User: Which surface of the bacterial MoaF-like domain-containing protein does this antibody Fv cover?

Target: MTEKDRKLILDGKTIDYTYEGGWRFKVLFYNGLAAYQFLGDDGETVSNSNEDIPYNSRIIRDDLYHVVWHEKNIGDLVSLVIDTEKNRIHSAALLDYRGSKPILHFESGDIHDFSDE

Starting Fv: VH: EVQLQESGPSLVKPSQTLSLTCSVTGDFKFSSILSWIRKFPGNKLEYMGYIDYRDRTYYHPSLKSRISITRDTSKNQYYLQLNSVTTEDTATYYCASSNLKVWGAGTTVTVSS VL: DIVLTQSPATLSVTPGDSVSLSCRASQSVDNYLHWYQQKSHESPRLLIKYASNLNSGIPSRFSGSGSGTDFTLSINSVETEDFGMYFCQQDDDYPATFGGGTKLEIK

Folding the sequences together gives this model.
């Protein structure tokens, strides 16, 4: 597996997950990019979305992925560990990092689906 | 399908305020960022600024003293206000999605006495 | 502001020719360089994102290459619908900026 192949290992996959606090996301990976829908506090209604976000990833071991994506223009950085053995995600995100009150979001959640599209 | 459409006056007098609306339909209305761009006569494009989903704004430094970008999520509309216009503000104005992927049709504004 | 310099300003070709358009940045923009087509009376159409990533729905005769400061848009076998203006755009550092454009016209 080449270094380029390692960076693109999530291309063609989707993940649907809910944080323990109730925030739900659906993410698609494609061509080294990510797109997401944020289903807000109710877990059903799309309240925000974005696309064409560069990502980088690695396999830590079988069934364990690490992905990072960077929304450079709004100052958000997301690091997500995807555990397909236990169907869990673990997130560390720095939100609004250029602002006066950046937010560290550090939360785990449950995977509902992680599949090829 | 996602669509954006600009609307507003086609003629504004110098020293007045230019006010434009971008109306959004489809899934794009939930985009993280809405940007405004203008194209001057002679094909020069200028990025004017954006508003994001947290209502944070960025403005081009040359416009910062006279530009305002706002939104009304209940109407799925975004607004551009440019104060104290001169003839040099004559341009076609566009709104565009995150990463400038989808653009509105544009609206031409002439600033003339 | 990061200045993008496009060359040539005008490129006159016959349908079927293969062409390359240049964009040079005043400082590195890594791969945050995008290409647009704009025909008369139309809004810009995104062709290539992140230097080499073909946007969905864009014909495969379009391709992009480069990184850092030097970038190229290539059109293999120009078709009649390809004539118009081409702009590069960077968003590595704000304000995002555009090149001055290359006009692709029929010879």
């Amino acid at each position: 597996m080449t270094e380029k192949d390692r960076k693109l290992i999530l291309d063609g996959k989707t993940i649907d997950y809910t944080y323990e606090g109730g925030w739900r996301f659906k993410v698609l990976f494609y061509n080294g990019l990510a797109a997401y829908q944020f289903l807000g506090d109710d877990g059903e209604t799309v309240s925000n979305s974005n696309e064409d976000i560069p990502y980088n990833s690695r396999i830590i071991r079988d069934d364990l992925y690490h992905v990072v994506w960077h929304e450079k223009n709004i100052g958000d950085l997301v690091s997500l560990v995807i555990d397909t053995e236990k169907n869990r995600i673990h997130s560390a995100a720095l939100l609004d990092y250029r602002g006066s009150k950046p937010i560290l979001h550090f939360e785990s959640g449950d995977i509902h689906d992680f599949s090829d599209e | 399908e996602v669509q954006l459409q600009e609307s507003g006056p086609s003629l504004v007098k110098p020293s007045q305020t230019l006010s434009l609306t971008c109306s959004v339909t489809g899934d794009f209305k939930f985009s993280s960022i809405l940007s405004w761009i203008r194209k001057f006569p002679g094909n020069k494009l200028e990025y004017m600024g954006y508003i994001d989903y947290r209502d944070r704004t960025y403005y081009h430094p040359s416009l910062k003293s006279r530009i305002s970008i706002t939104r009304d999520t209940s109407k799925n509309q975004y607004y551009l206000q440019l104060n104290s216009v001169t003839t040099e503000d004559t341009a076609t104005y566009y709104c565009a999605s995150s990463n400038l992927k989808v653009w509105g049709a544009g609206t031409t504004v002439t600033v003339s006495s | 502001d990061i200045v993008l310099t496009q060359s040539p300003a005008t490129l006159s070709v016959t349908p079927g020719d293969s062409v390359s358009l240049s964009c040079r940045a005043s400082q590195s923009v890594d791969n945050y360089l995008h290409w647009y087509q704009q025909k008369s009376h139309e809004s810009p159409r995104l062709l290539i994102k992140y230097a080499s990533n073909l946007n969905s729905g864009i014909p495969s005769r379009f391709s992009g290459s480069g990184s850092g400061t030097d970038f190229t848009l290539s059109i293999n076998s120009v078709e009649t619908e390809d004539f118009g203006m081409y702009f590069c755009q960077q968003d590595d550092d704000y304000p995002a900026t555009f090149g001055g454009g290359t006009k692709l016209e029929i010879k």

Expert: It covers the target's strand running from Ser47 to Asp52, nearby Leu33, Tyr36 and Pro54, and loop residues including Lys72, Asn73, Ile74 and Asp96. All structures and binding effects here come from computed models, not measurements. Numbering is sequential along each chain; binder residues are marked VH or VL, and unmarked residues belong to the target.

User: What happens in a trial of VH Y53N, in CDR-H2?

Expert: It ranks about level with the starting design, which remains the incumbent, the best so far. The tyrosine rests against Asn48; asparagine keeps that contact and adds a hydrogen bond, while VH Ile33 loses touch with Ile74. An extra hydrogen bond need not help, since exposed amides can already bond to water.

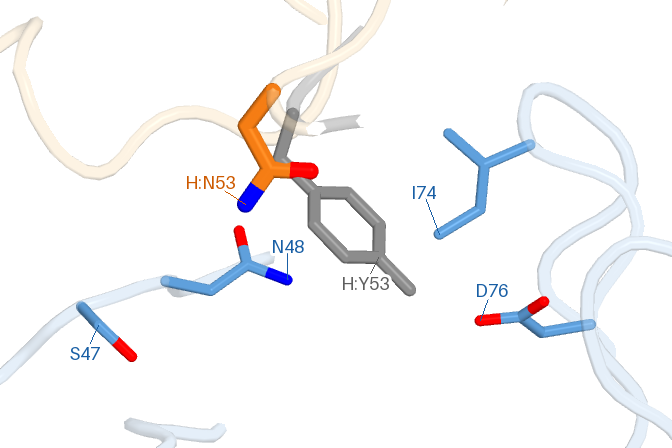
VH Y53N is shown near Ser47, Asn48, Ile74 and Asp76, with the old side chain gray, the new one orange and target residues blue. Here and below, any dashes link polar atoms that lie close in one sampled model; a bond that most other predictions lack is treated as absent in the text.

User: And VH F30V, in CDR-H1?

Expert: The ranking hardly moves, so phenylalanine stays. It lies against Val46 and Ser47 and makes a backbone hydrogen bond with Ser49. The smaller valine keeps only Val46, and VH Ile33 leaves Asn73. Modest hydrophobic contact seems sufficient here.

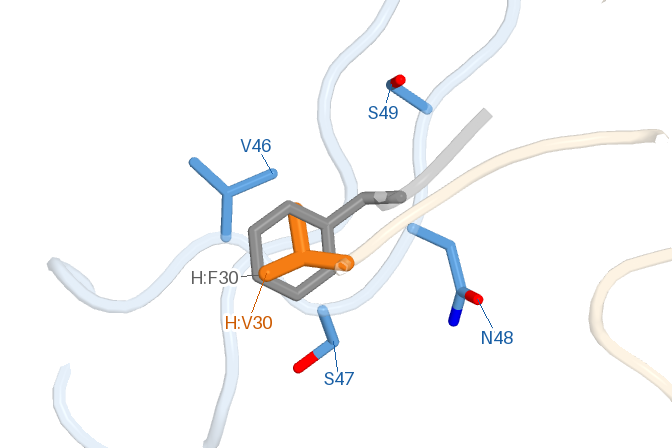
VH F30V is shown with Val46, Ser47, Asn48 and Ser49.

User: How does VH N99D fare together with VL Y50S?

Expert: The pair ranks far worse and is dropped. In the incumbent, VH Asn99 in CDR-H3 hydrogen-bonds to the Glu51 backbone, while VL Tyr50 in CDR-L2 covers Leu33, Asp52 and Pro54 and bonds to the Asp52 backbone. The variant has no reliably modelled binding mode, so its contacts are unknown. Aspartate may be repelled by the acidic strand, and serine gives up a broad ring, but their effects cannot be separated.

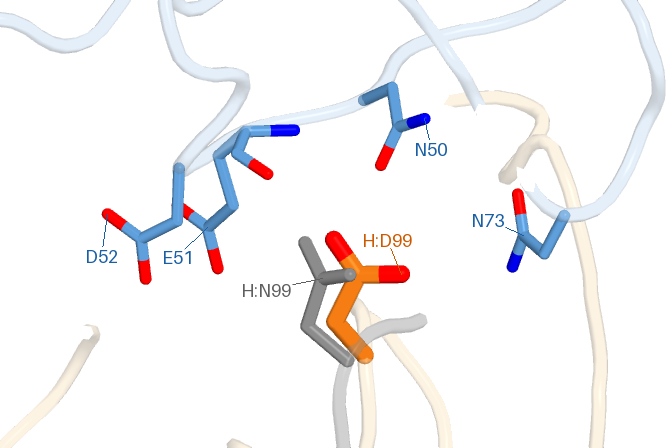
VH N99D is shown near Asn50, Glu51, Asp52 and Asn73, with the variant laid onto the earlier design's pose.

User: What about VL N53S, also in CDR-L2?

Expert: It is computed to be roughly neutral and is not kept. The asparagine hydrogen-bonds to the backbone of Asn31, whereas serine makes no lasting contact. That bond appears dispensable.

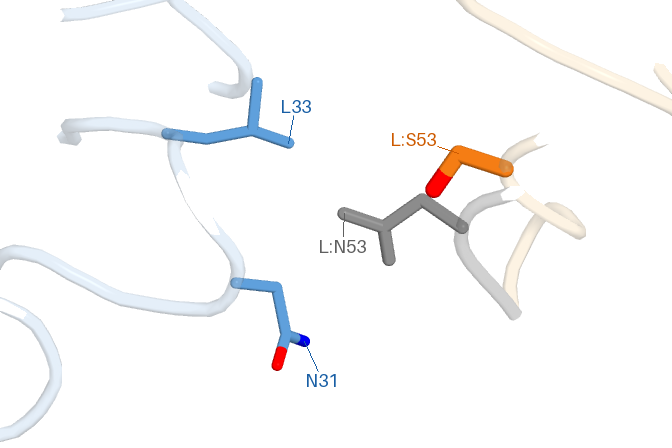
VL N53S is shown with Asn31 and Leu33.

User: What do VH S32K and VH I33K do together in CDR-H1?

Expert: They are predicted to diminish binding greatly, and the incumbent stands. VH Ser32 hydrogen-bonds to Tyr36, Asn48 and the Ser49 backbone, and touches Asn50. Lysine keeps only the Tyr36 bond and lies along Tyr36, Ser49, Asn50 and Ile74. At VH 33, isoleucine touches Asn73 and Ile74, but lysine only Asn73. Placing two charges against uncharged residues, without salt bridges, may be costly, though neither substitution can be singled out.

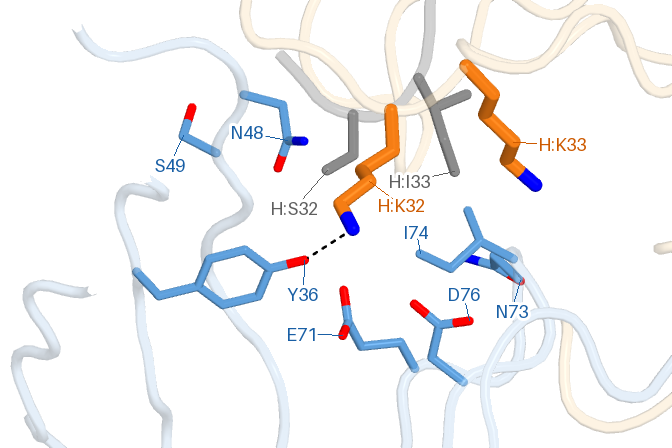
VH S32K and VH I33K are shown with Tyr36, Asn48, Ser49, Glu71, Asn73, Ile74 and Asp76.

User: How about VH R56V with VL Y50H?

Expert: This pair ranks about the same and is set aside. In CDR-H2, valine gives up the arginine's salt bridge and only grazes Asp96. Histidine no longer packs against Asp52, but retains Leu33, Pro54 and the bond to the Asp52 backbone, while VL Tyr32 gains Pro54. Unless the effects cancel, the salt bridge is expendable and another ring can serve at VL 50.

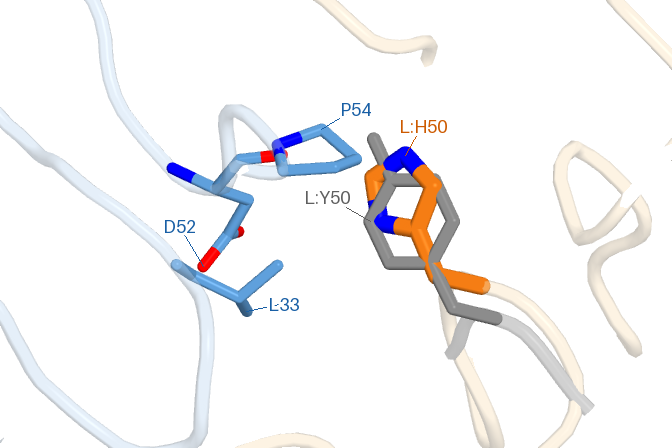
VL Y50H is shown with Leu33, Asp52 and Pro54.

User: What is the prediction for VH S31V, in CDR-H1?

Expert: Essentially no change, so serine stays. It only skims Asn48 and Ser49, and valine skims just Asn48. VH Phe30 loses its backbone bond with Ser49 and VH Ser32 its bond to Asn48, suggesting that this loop can shift at little cost.

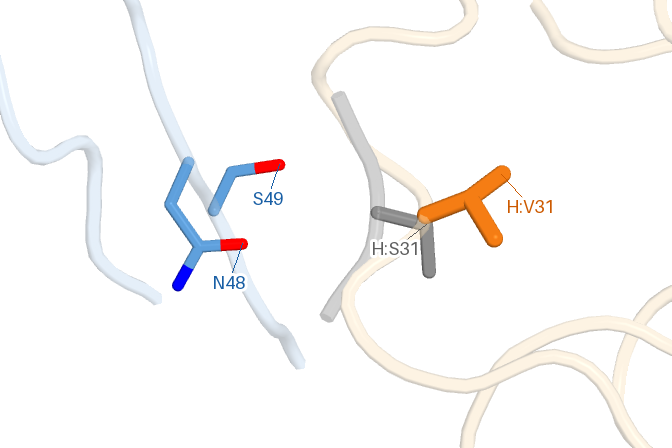
VH S31V is shown with Asn48 and Ser49.

User: And VH F30L combined with VH R54N?

Expert: The combination is computed to be neutral, leaving the incumbent in place. Leucine keeps Val46 and a backbone bond to Ser49, but not Ser47. In CDR-H2, the arginine only brushes Leu95 and Asp96, and asparagine makes no consistent contact. VL Tyr32 gains Pro54, and VH Ser32 loses its Asn48 bond. Again, a smaller hydrophobe seems adequate beside Val46.

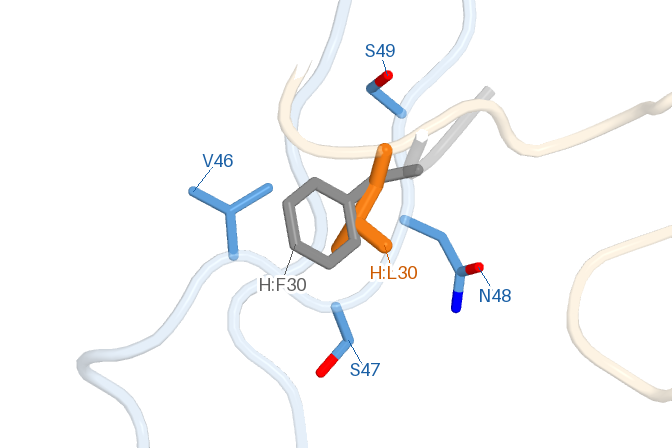
VH F30L is shown with Val46, Ser47, Asn48 and Ser49.

User: What comes of VH S32N with VH S98G?

Expert: They rank alongside the incumbent and are not adopted. Asparagine reduces the serine's network to a backbone hydrogen bond with Asn48. In CDR-H3, glycine trades a glancing contact with Asn50 for one with Asn73. VH Phe30 and VH Asn99 lose their bonds to the strand's backbone, while VL Tyr32 gains Pro54 and VL Tyr94 gains Lys72, which may compensate.

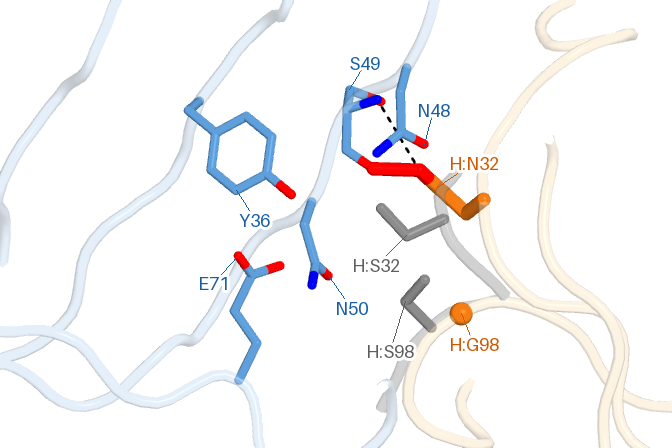
VH S32N and VH S98G are shown with Tyr36, Asn48, Ser49, Asn50 and Glu71.

User: And VH S32N alone?

Expert: It too leaves the ranking about unchanged and is not kept. The asparagine makes only faint contact with Asn48 and Ser49, so the serine's hydrogen bonds evidently contribute less than their arrangement suggests.

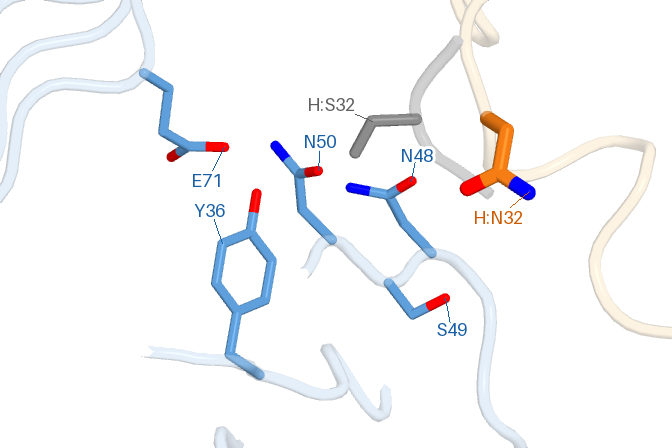
VH S32N alone is shown with Tyr36, Asn48, Ser49, Asn50 and Glu71.

User: What does VH K101L do, in CDR-H3?

Expert: It is computed to be unfavorable, so lysine remains. Lysine forms salt bridges with both Glu51 and Asp52, whereas leucine scarcely reaches Glu51. VL Tyr32 gains Pro54, but that does not make up the loss. This acidic pair appears to want a positive partner.

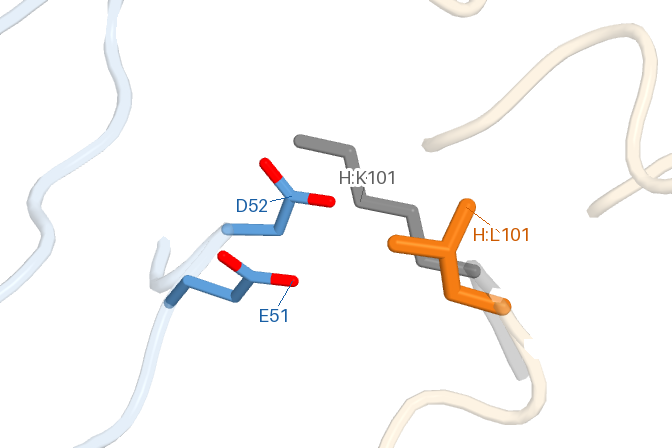
VH K101L is shown with Glu51 and Asp52.

User: How do VH S98T and VL N53I fare together?

Expert: They rank better, and the variant becomes the incumbent. Threonine, like serine, only brushes Asn50, and now Asn73 too. Isoleucine exchanges the hydrogen bond to the Asn31 backbone for contact with Leu33. Covering that hydrophobic side chain is a plausible source of the gain, especially as the bond already looked dispensable, but this trial does not isolate it.

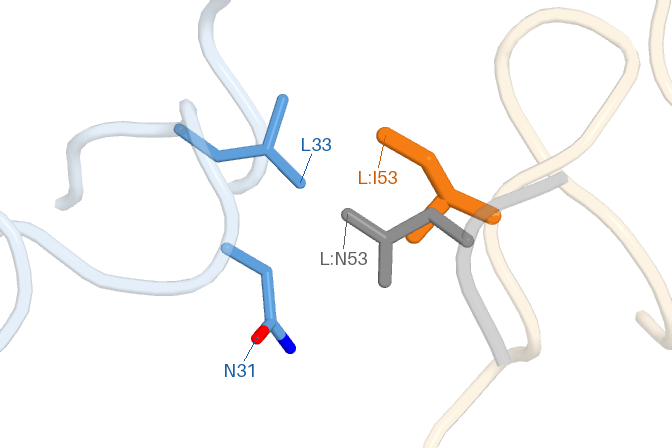
VL N53I is shown with Asn31 and Leu33.

User: What about VL K49E, in the framework?

Expert: It is predicted to diminish binding relative to the new incumbent and is discarded. Lysine forms a salt bridge with Asp52; glutamate still touches that residue but sets negative charge against negative charge. VH Ser32 also loses Asn50, and VH Ile33 loses Asn73. Repulsion replacing attraction is the likely cause.

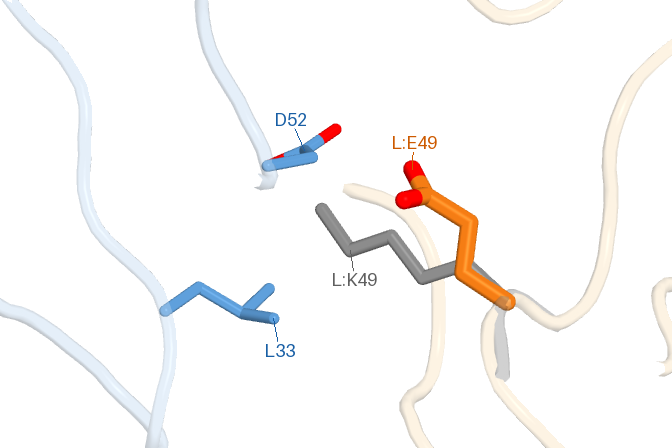
VL K49E is shown with Leu33 and Asp52.

User: And VH S32L?

Expert: This substitution is computed to be favorable and is carried forward. In the incumbent, the serine bonds to Asn48 and the Ser49 backbone and touches Asn50, whereas leucine has no stable target contact. Elsewhere, VH Asp52 and VH Tyr53 come to rest on Ile74, while VH Ile33 loses Asn73 and VH Lys101 loses its salt bridge to the target's Asp52. The leucine's own contacts cannot explain the gain; it may act indirectly, by resettling the VH loops around Ile74.

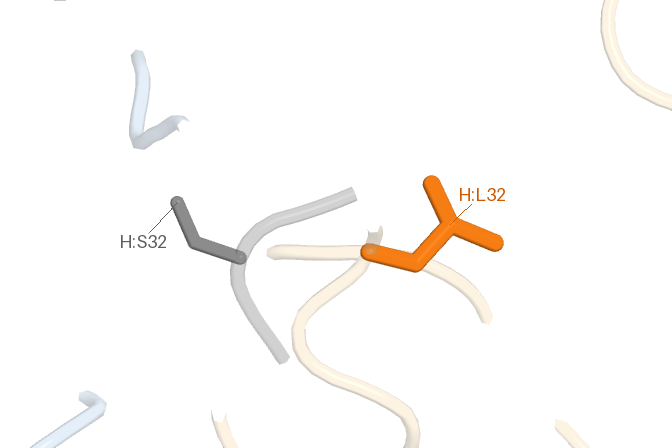
VH S32L is shown with the old binder laid onto the new pose, and no target residue is close enough to be drawn.

User: What happens with VH R56S and VH T98S?

Expert: Together they are predicted to boost binding, giving a new incumbent. The arginine, which here forms a salt bridge with Asp76 and lies against Asp96, gives way to a serine that hydrogen-bonds to Asp96. VH 98 returns to its original serine and only grazes Glu51, where threonine also brushed Asn50 and Asn73. VH Phe30 gains Ser47 and Asn48, and VH Ser31 forms a backbone hydrogen bond with Ser47. A short polar side chain may fit better beside Asp96, though the credit belongs to the pair.

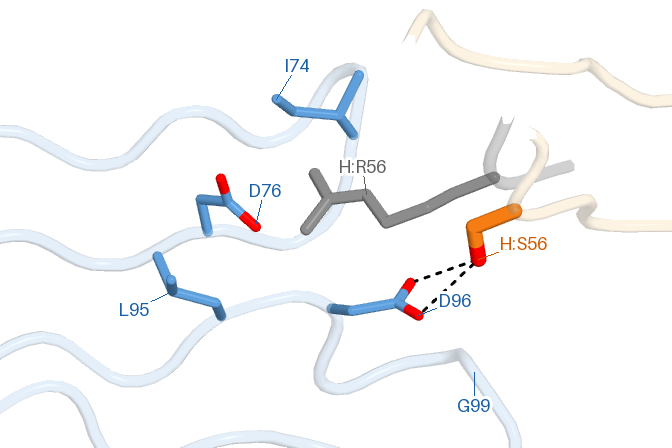
VH R56S is shown with Ile74, Asp76, Leu95, Asp96 and Gly99.

User: Which design is best overall?

Expert: That incumbent, carrying VH S32L, VH R56S and VL N53I. It ranks far better than the start, and its interface is modelled with confidence.

Final Fv: VH: EVQLQESGPSLVKPSQTLSLTCSVTGDFKFSLILSWIRKFPGNKLEYMGYIDYRDSTYYHPSLKSRISITRDTSKNQYYLQLNSVTTEDTATYYCASSNLKVWGAGTTVTVSS VL: DIVLTQSPATLSVTPGDSVSLSCRASQSVDNYLHWYQQKSHESPRLLIKYASILNSGIPSRFSGSGSGTDFTLSINSVETEDFGMYFCQQDDDYPATFGGGTKLEIK

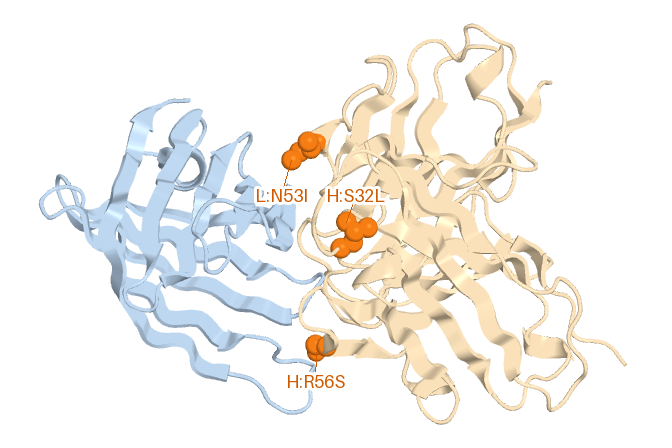
The whole final complex is shown with the target pale blue, the binder pale orange and side chains that differ from the start as orange spheres.

User: So what does this target want from a binder?

Expert: Most clearly, the predictions favor positive charge facing Glu51 and Asp52, supplied by VH Lys101 and VL Lys49. Beside them, they favor a ring at VL 50 over Leu33 and Pro54, and probably a hydrophobe at VL 53 against Leu33. VH 30 meets Val46 and accepts hydrophobes of several sizes.

In the final model, VH Ile33, VH Tyr50, VH Asp52 and VH Tyr53 surround Ile74, VH Arg54 forms salt bridges with Asp76 and Asp96, and VL Asp92 pairs with Lys72, though no trial establishes their individual worth. Leucine is preferred at VH 32, apparently indirectly, and a small hydrogen-bonding residue seems to suit VH 56.

The predictions argue against an acid at VL 49, leucine at VH 101, lysines at both VH 32 and VH 33, and aspartate at VH 99 combined with serine at VL 50. Throughout, they favor matching the charges of the acidic strand and covering the hydrophobic patches over preserving every hydrogen bond.